Q: The target is a type IV restriction endonuclease Mrr domain-containing protein from the TACK group, possibly just one domain: MSCKDANGESVIVQYKRYTSQKVSSPEIQKFIGMMITEYKAKKGIYITTTDFTKPARELAIKHGIELWNGAKIAKLLIEQRKKMQREKSFKPSNLSS

The starting binder is an antibody Fv: VH: QVQLQQSGPGLVKPSQTLSLTCGISGDSISSSSSMWNWLRQSPSRGLEWLGRTYVSDIRFNDYAVSMKSRITINPDTSRNQFSLQLNSVTPEDTAVYYCARQLIKEGFGLLFSFDVWGRGTLVTVSS VL: QSVLTQPPSASGTPGQRVTISCSGSSSNIGSRYVNWYQQVPGKPPKLLIYYDNRRPSGVSDRFSGSKSGTSASLAISGLQSEDEADYYCEAFDYGSGTMVFGGGTKLTVL

Predicted starting complex, target first:
């Protein structure tokens, strides 16, 4: 999947939803090939609900691929929920009419 | 401020092992945001990347293909330093050797730059 | 010899704008960002530009970087005598799996 970052640059994103299986180095190698041949993208990010094997993490770092595991996704969702809760509690105090 | 302190002999005889050490201050060798590199510079070949070590919850070394049979980079977490060993040197290995930090930034992809360099060590390989 | 090709020299007079080119391929500059380094004689390289066009803290805004296709360019405006140095481009190369450097450009301020 191809997306744009905040600066308008192309980012290739792969998302895998697993229940227990970790993303392995062959899956990272396939992602690298896709970045080079199909999209020629400068940046890539691989996202999974579980985790990555150590060989997959090594390969991703060597090729500049950012990895998001289930723990990182959960952390980001918690942070976004807290931000939304603070905004809600502020808005009612500003609406006195 | 991150600083890199290089040490090691400047004269090595052919067929011997070149050994250099790089000490780190102001950062940890185990930082997940840093990779620790050796490079060299000569008039005939310019700047060359030799290899790197990464030490975090995972550990790996990564070496230039041309050097892989002769090079070892060893991290020492207790001393916050890392070393270079290059075996079986020839006069073609004469160069200024640098250690450098490669900073890792996240930006929907990993962004690398050599943002801190040691002062360099001239190593001459001569009989 | 170098995977990335730079002109071996460049020159200008004080106050002029000078550009230094760096030519690569689809396996490096064409698919990855470029960093630039300045090296004053007798000193180690210093990071000048990273991620194609960003400046580290302490680097003058007279230095700028750009990239198009498989080529990158470093521009120096308001040329000063202290800009006399060697300049290197650097990128990751998928073909070799390594960081590669240009051959360097010696800038002379006339």

Where do they meet?

A: The site centres on a target helix carrying R57, E58, I61, K62 and H63, followed by G64, I65 and a strand bearing E66 and W68. Target E9, V11, I36, K42 and K43 lie alongside. Heavy CDR-H2 faces the helix, CDR-H3 runs along target G64 to E66, and the light chain flanks them. Numbering is sequential along each chain. All structures and binding effects here come from computation, not measurement.

Q: Would you expect heavy F60→Y / heavy G107→A / light S31→V to destabilise the complex?

A: No, it is predicted to be stabilised. Light S31 in CDR-L1 only grazes the target, whereas valine makes a hydrophobic contact with target I36. Heavy Y60 keeps the old ring's contacts with target E58, I61 and K62, and heavy A107 keeps the backbone hydrogen bond to target K43. Target K62 also gains a salt bridge with heavy D62, though light Y51 loses its hydrogen bond to target K43. No single change can take the credit. All three carry forward into the reference, meaning the best design so far.

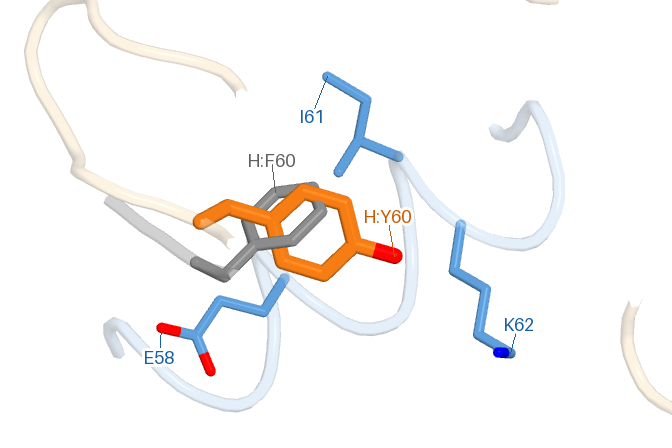
Heavy F60→Y is shown with the old side chain gray, the new one orange, and target E58, I61 and K62 blue. Only one of the repeated predictions is pictured each time, with dashes for its possible hydrogen bonds; the description keeps to bonds found in a majority of the models.

Q: Claim: heavy L110→R / light R32→Y / light D52→G binds about as well as the reference. True or false?

A: False; predicted binding is far worse. In the reference, heavy L110 lies against target G64, I65 and E66, light R32 hydrogen-bonds to the backbone of target H63, and light D52 forms a salt bridge with target K42. The variant has no reliable placement. Putting a charge in leucine's snug position could be responsible, as could losing either polar link.

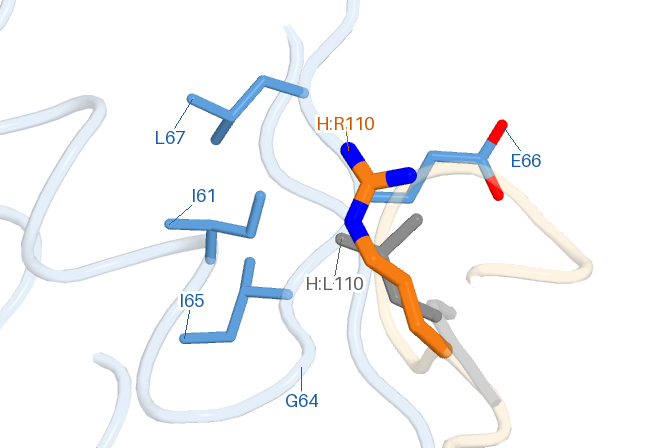
Heavy L110→R is overlaid on the reference pose near target I61, G64, I65 and E66.

Q: I'm thinking about heavy G109→R. Is it worth it?

A: Probably not; binding is predicted to fall sharply. This CDR-H3 glycine hydrogen-bonds through its backbone to target E66. With arginine, no convincing complex emerges, perhaps because such a close backbone approach leaves little room for a side chain.

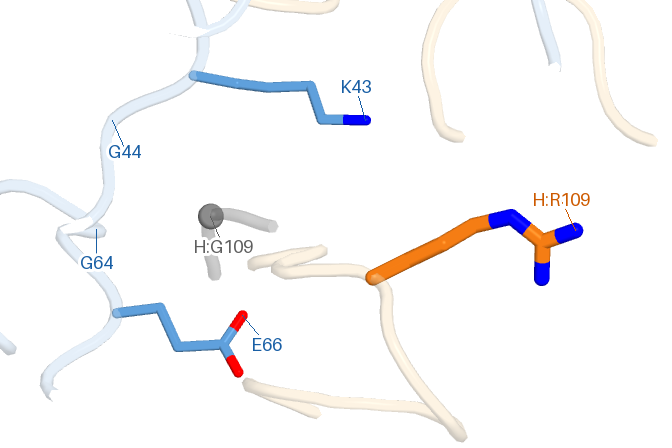
Heavy G109→R is overlaid on the reference pose near target K43, G44, G64 and E66.

Q: Would light Y51→S destabilise the complex?

A: Yes, a large loss of stability is predicted. The CDR-L2 tyrosine rests against target E9 and K43 and hydrogen-bonds to that glutamate. Serine also has a hydroxyl, but seems too short to reach and makes no lasting contact. Heavy E106 loses its salt bridge to target K72 as well.

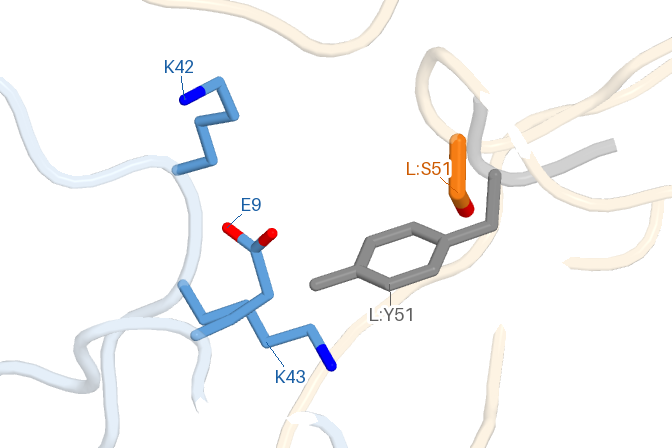
Light Y51→S is shown with target E9, K42 and K43.

Q: True or false: heavy I58→P / heavy L110→I / light F92→W and the reference bind about equally?

A: False; the variant is expected to bind much worse. Heavy I58 normally touches target R57, heavy L110 follows target G64 to E66, and light F92 in CDR-L3 meets target H63. Proline may bend CDR-H2, isoleucine branches closer to the backbone, and tryptophan needs more room. Without a dependable structure, these possibilities stay open.

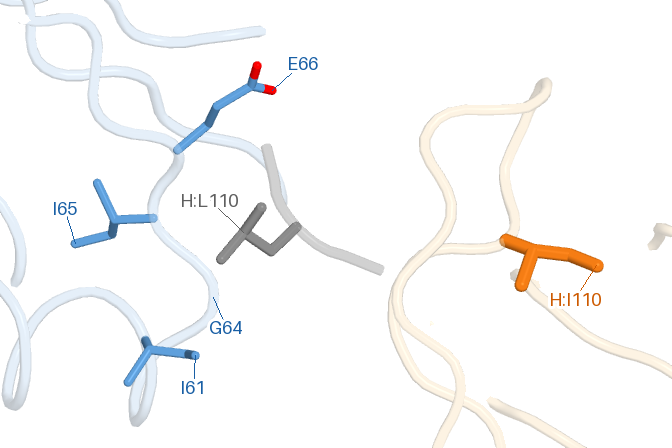
Heavy L110→I is superimposed on the reference pose beside target I61, G64, I65 and E66.

Q: Is heavy M35→T / heavy Y60→F / heavy G109→L worth trying?

A: Probably not; a steep drop in binding is predicted, and the binder's position becomes uncertain. Heavy M35 in CDR-H1 reaches target I61, which the shorter threonine may miss. Heavy F60 merely restores the starting ring against the helix. Leucine at heavy 109 fits the crowding suspected with arginine, although its effect is not isolated.

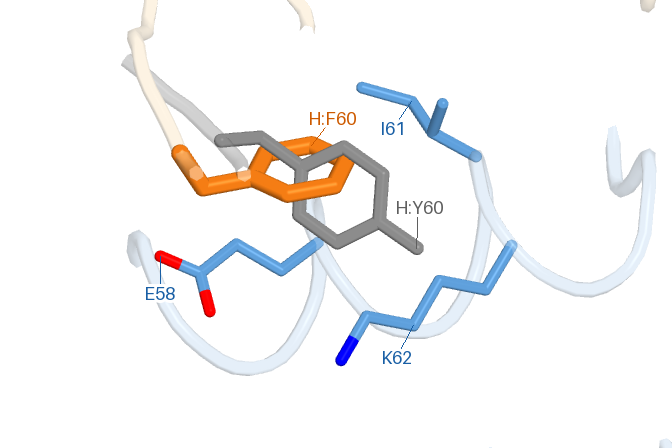
Heavy Y60→F appears beside target E58, I61 and K62.

Q: Would you expect heavy D57→Q / heavy F108→T / light R54→S to make the complex less stable?

A: Yes, far less stable in the prediction, with no clear binding arrangement. Glutamine lacks the charge behind heavy D57's salt bridge to target R57. Threonine lacks the ring that heavy F108 lays on target V11 and W68. Light R54 only skims target N7 and E9, so the heavy changes are the likelier causes.

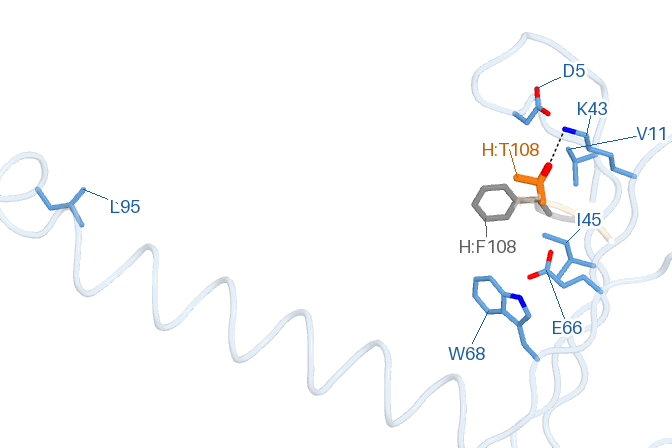
Heavy F108→T is shown among target residues including V11, E66 and W68.

Q: Claim: heavy L110→G leaves binding about the same. True or false?

A: False; modelled binding is far weaker. Leucine nestles against target G64, I65 and E66, with a hydrogen bond between its backbone and that of target G64. Glycine retains only a faint touch there. Even the backbone bond goes, suggesting that the side chain helps hold CDR-H3 in place.

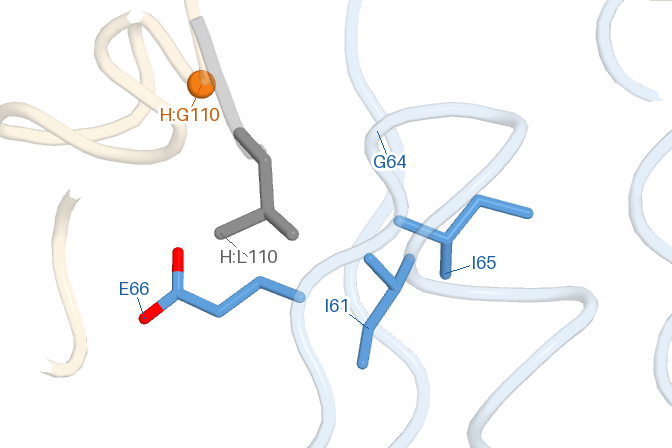
Heavy L110→G is shown with target I61, G64, I65 and E66.

Q: What about light R54→Y? Is that worthwhile?

A: Not for binding; little change is expected. At this CDR-L2 position, tyrosine replaces arginine's glancing contacts with a hydrogen bond to target N7. Meanwhile light Y51 loses its hold on target E9, so gain and loss may cancel. The reference keeps arginine.

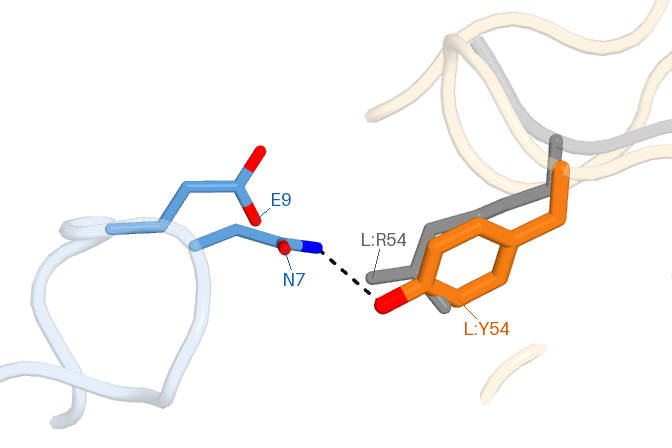
Light R54→Y appears near target N7 and E9.

Q: Would heavy I104→L / heavy F108→H / light R54→S destabilise the complex?

A: Yes, it is predicted to be greatly destabilised, and no trustworthy placement results. Heavy I104 has no persistent target contact, though it could shape CDR-H3, and light R54 is peripheral. Suspicion falls on heavy 108, where the smaller, more polar histidine may suit target V11 and W68 poorly.

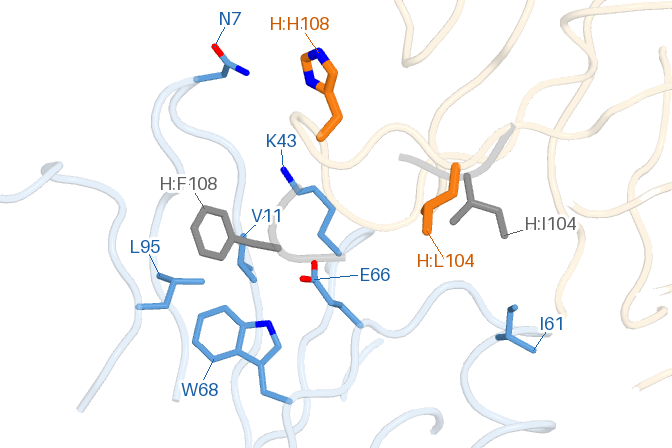
Heavy F108→H / heavy I104→L is overlaid on the reference pose near target V11, I61, E66 and W68.

Q: Heavy F112→I binds about as well as the reference: true or false?

A: False; computed binding is much poorer. This CDR-H3 phenylalanine covers target I61 and G64. A flat ring may fit over the exposed backbone of a glycine better than branched isoleucine does, but the variant's structure is too uncertain to confirm that.

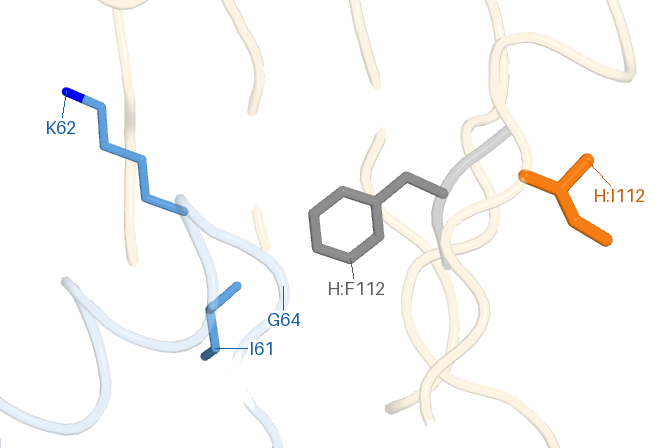
Heavy F112→I is shown beside target I61, K62 and G64.

Q: I'm considering heavy Y60→I / heavy I104→L / heavy L110→R. Worth it?

A: Probably not; predicted binding falls a long way, with no settled pose. The variant removes the ring lying on target E58, I61 and K62, and again puts arginine where leucine fits against target G64 to E66. Either seems more disruptive than the conservative change at heavy 104.

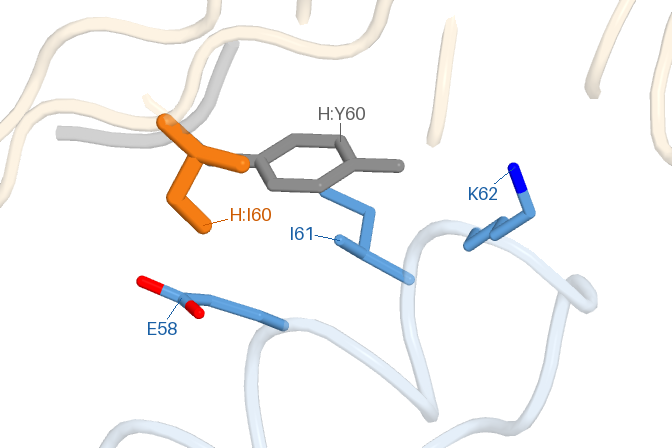
Heavy Y60→I is superimposed on the reference pose beside target E58, I61 and K62.

Q: Would you expect heavy R59→N to destabilise the complex?

A: No, predicted stability stays about the same. Although its CDR-H2 neighbours engage the helix, heavy R59 only brushes target K54 and E58, and asparagine still brushes the latter. There seems to be little to lose, and the reference stays as it is.

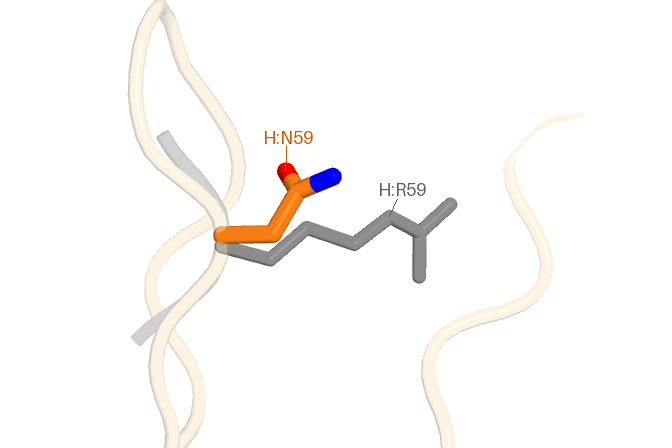
Heavy R59→N is shown with no target residue close enough to draw.

Q: Claim: heavy E106→R and the reference bind about equally. True or false?

A: False; the variant is predicted to bind better. The CDR-H3 glutamate forms a salt bridge with target K72 but sits close to the negative charge of target E66. Arginine gives up the bridge and still lies against target E66, now with a complementary charge. No new salt bridge appears, so relief of repulsion is a plausible explanation. Heavy I58 also gains contact with target K54 and E58. This variant becomes the reference.

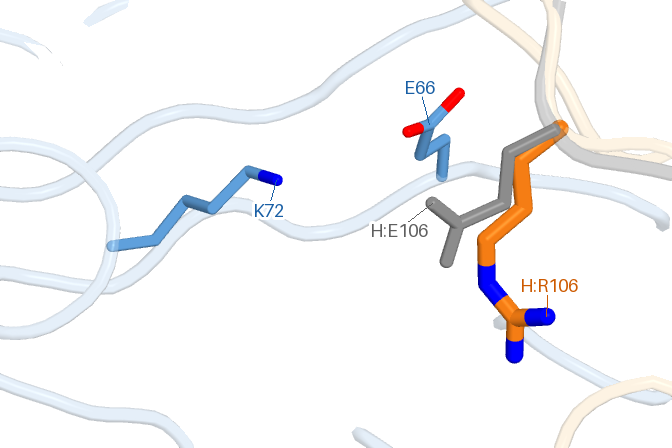
Heavy E106→R is shown with target E66 and K72.

Q: Is heavy Y60→M / light Y51→Q / light R54→K worth making?

A: Probably not; a large loss of binding is predicted. Methionine still touches target E58 and I61, but light Q51 loses tyrosine's contacts with target E9 and K43, and light K54 holds nothing steadily. Heavy A107 also loses its bond to target K43, and heavy F108 leaves target W68. The loss at light 51 echoes the serine variant, without proving it the cause.

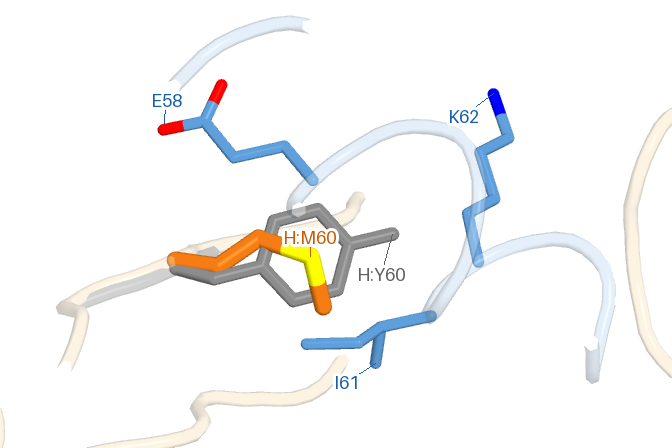
Heavy Y60→M appears with target E58, I61 and K62.

Q: Would heavy Y60→M alone destabilise the complex?

A: Yes, severely, according to the prediction. Tyrosine spans target E58 and I61, and with methionine the binder cannot be placed reliably. A rigid aromatic face may support this helix contact in a way that a flexible chain cannot, even when it reaches the same residues.

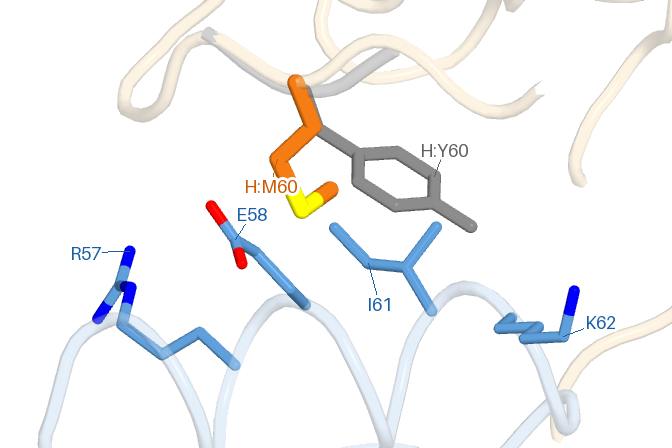
Heavy Y60→M is overlaid on the reference pose near target R57, E58, I61 and K62.

Q: True or false: heavy I58→T / heavy Y60→M / heavy F108→L roughly matches the reference?

A: False; it is predicted to bind far more weakly. Heavy T58 keeps target R57 and E58 but loses target K54 and I61. Heavy M60 trades target E58 for K62. Heavy L108 keeps its backbone bond and its contact with target V11, but meets target D5 instead of W68. Heavy D57 loses its salt bridge too. Since methionine alone is so costly, the share of the other changes is unclear.

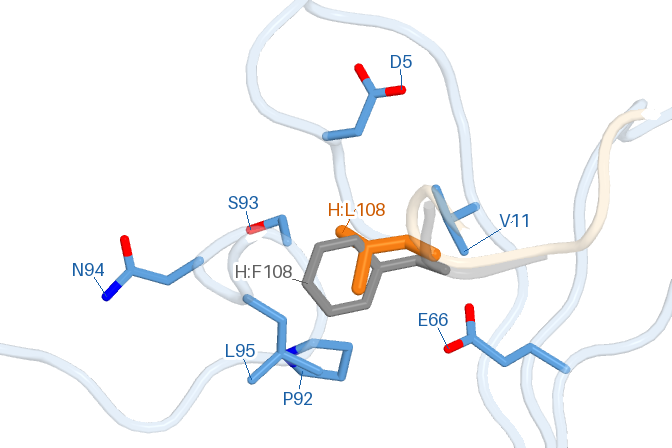
Heavy F108→L is shown among target residues including D5, V11 and E66.

Q: Which design comes out best overall?

A: The one carrying heavy F60→Y / heavy E106→R / heavy G107→A / light S31→V. Its interface is confidently modelled, and its predicted binding is far better than the starting design's: VH: QVQLQQSGPGLVKPSQTLSLTCGISGDSISSSSSMWNWLRQSPSRGLEWLGRTYVSDIRYNDYAVSMKSRITINPDTSRNQFSLQLNSVTPEDTAVYYCARQLIKRAFGLLFSFDVWGRGTLVTVSS VL: QSVLTQPPSASGTPGQRVTISCSGSSSNIGVRYVNWYQQVPGKPPKLLIYYDNRRPSGVSDRFSGSKSGTSASLAISGLQSEDEADYYCEAFDYGSGTMVFGGGTKLTVL

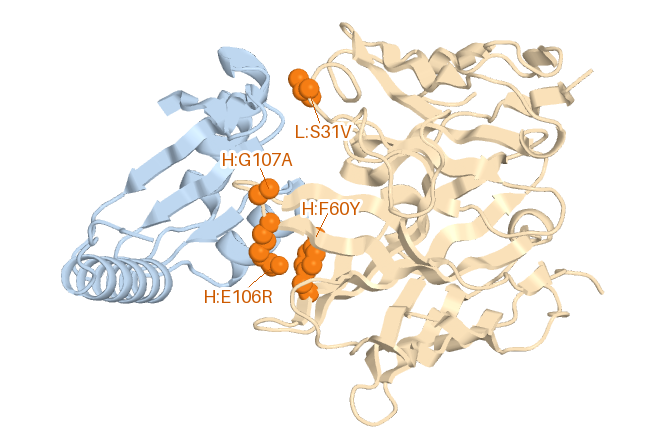
The whole final complex shows the target in pale blue, the binder in pale orange, and side chains that differ from the start as orange spheres.

Q: So what does this target want from a binder?

A: The predictions favour a CDR-H3 whose backbone hydrogen-bonds to target K43, G64 and E66. Single changes support keeping glycine at heavy 109, leucine at heavy 110 and phenylalanine at heavy 112. Heavy F108 over target V11 and W68 also looks valuable, though that evidence comes from combined changes.

On either side they favour aromatic rings, with heavy Y60 on the target helix and light Y51 against target E9 and K43. Near target E66, arginine is preferred to glutamate at heavy 106. The best design also has hydrophobic contacts from heavy I58 and light V31, and acidic heavy D57, heavy D62 and light D52 paired with target R57, K62 and K42 respectively, although none is tested alone.

Peripheral heavy 59 and light 54 each tolerate a substitution without predicted gain. What the predictions discourage is crowding the close approach of CDR-H3, stripping away its hydrophobic side chains, or exchanging the interface's aromatic rings for smaller or more flexible groups.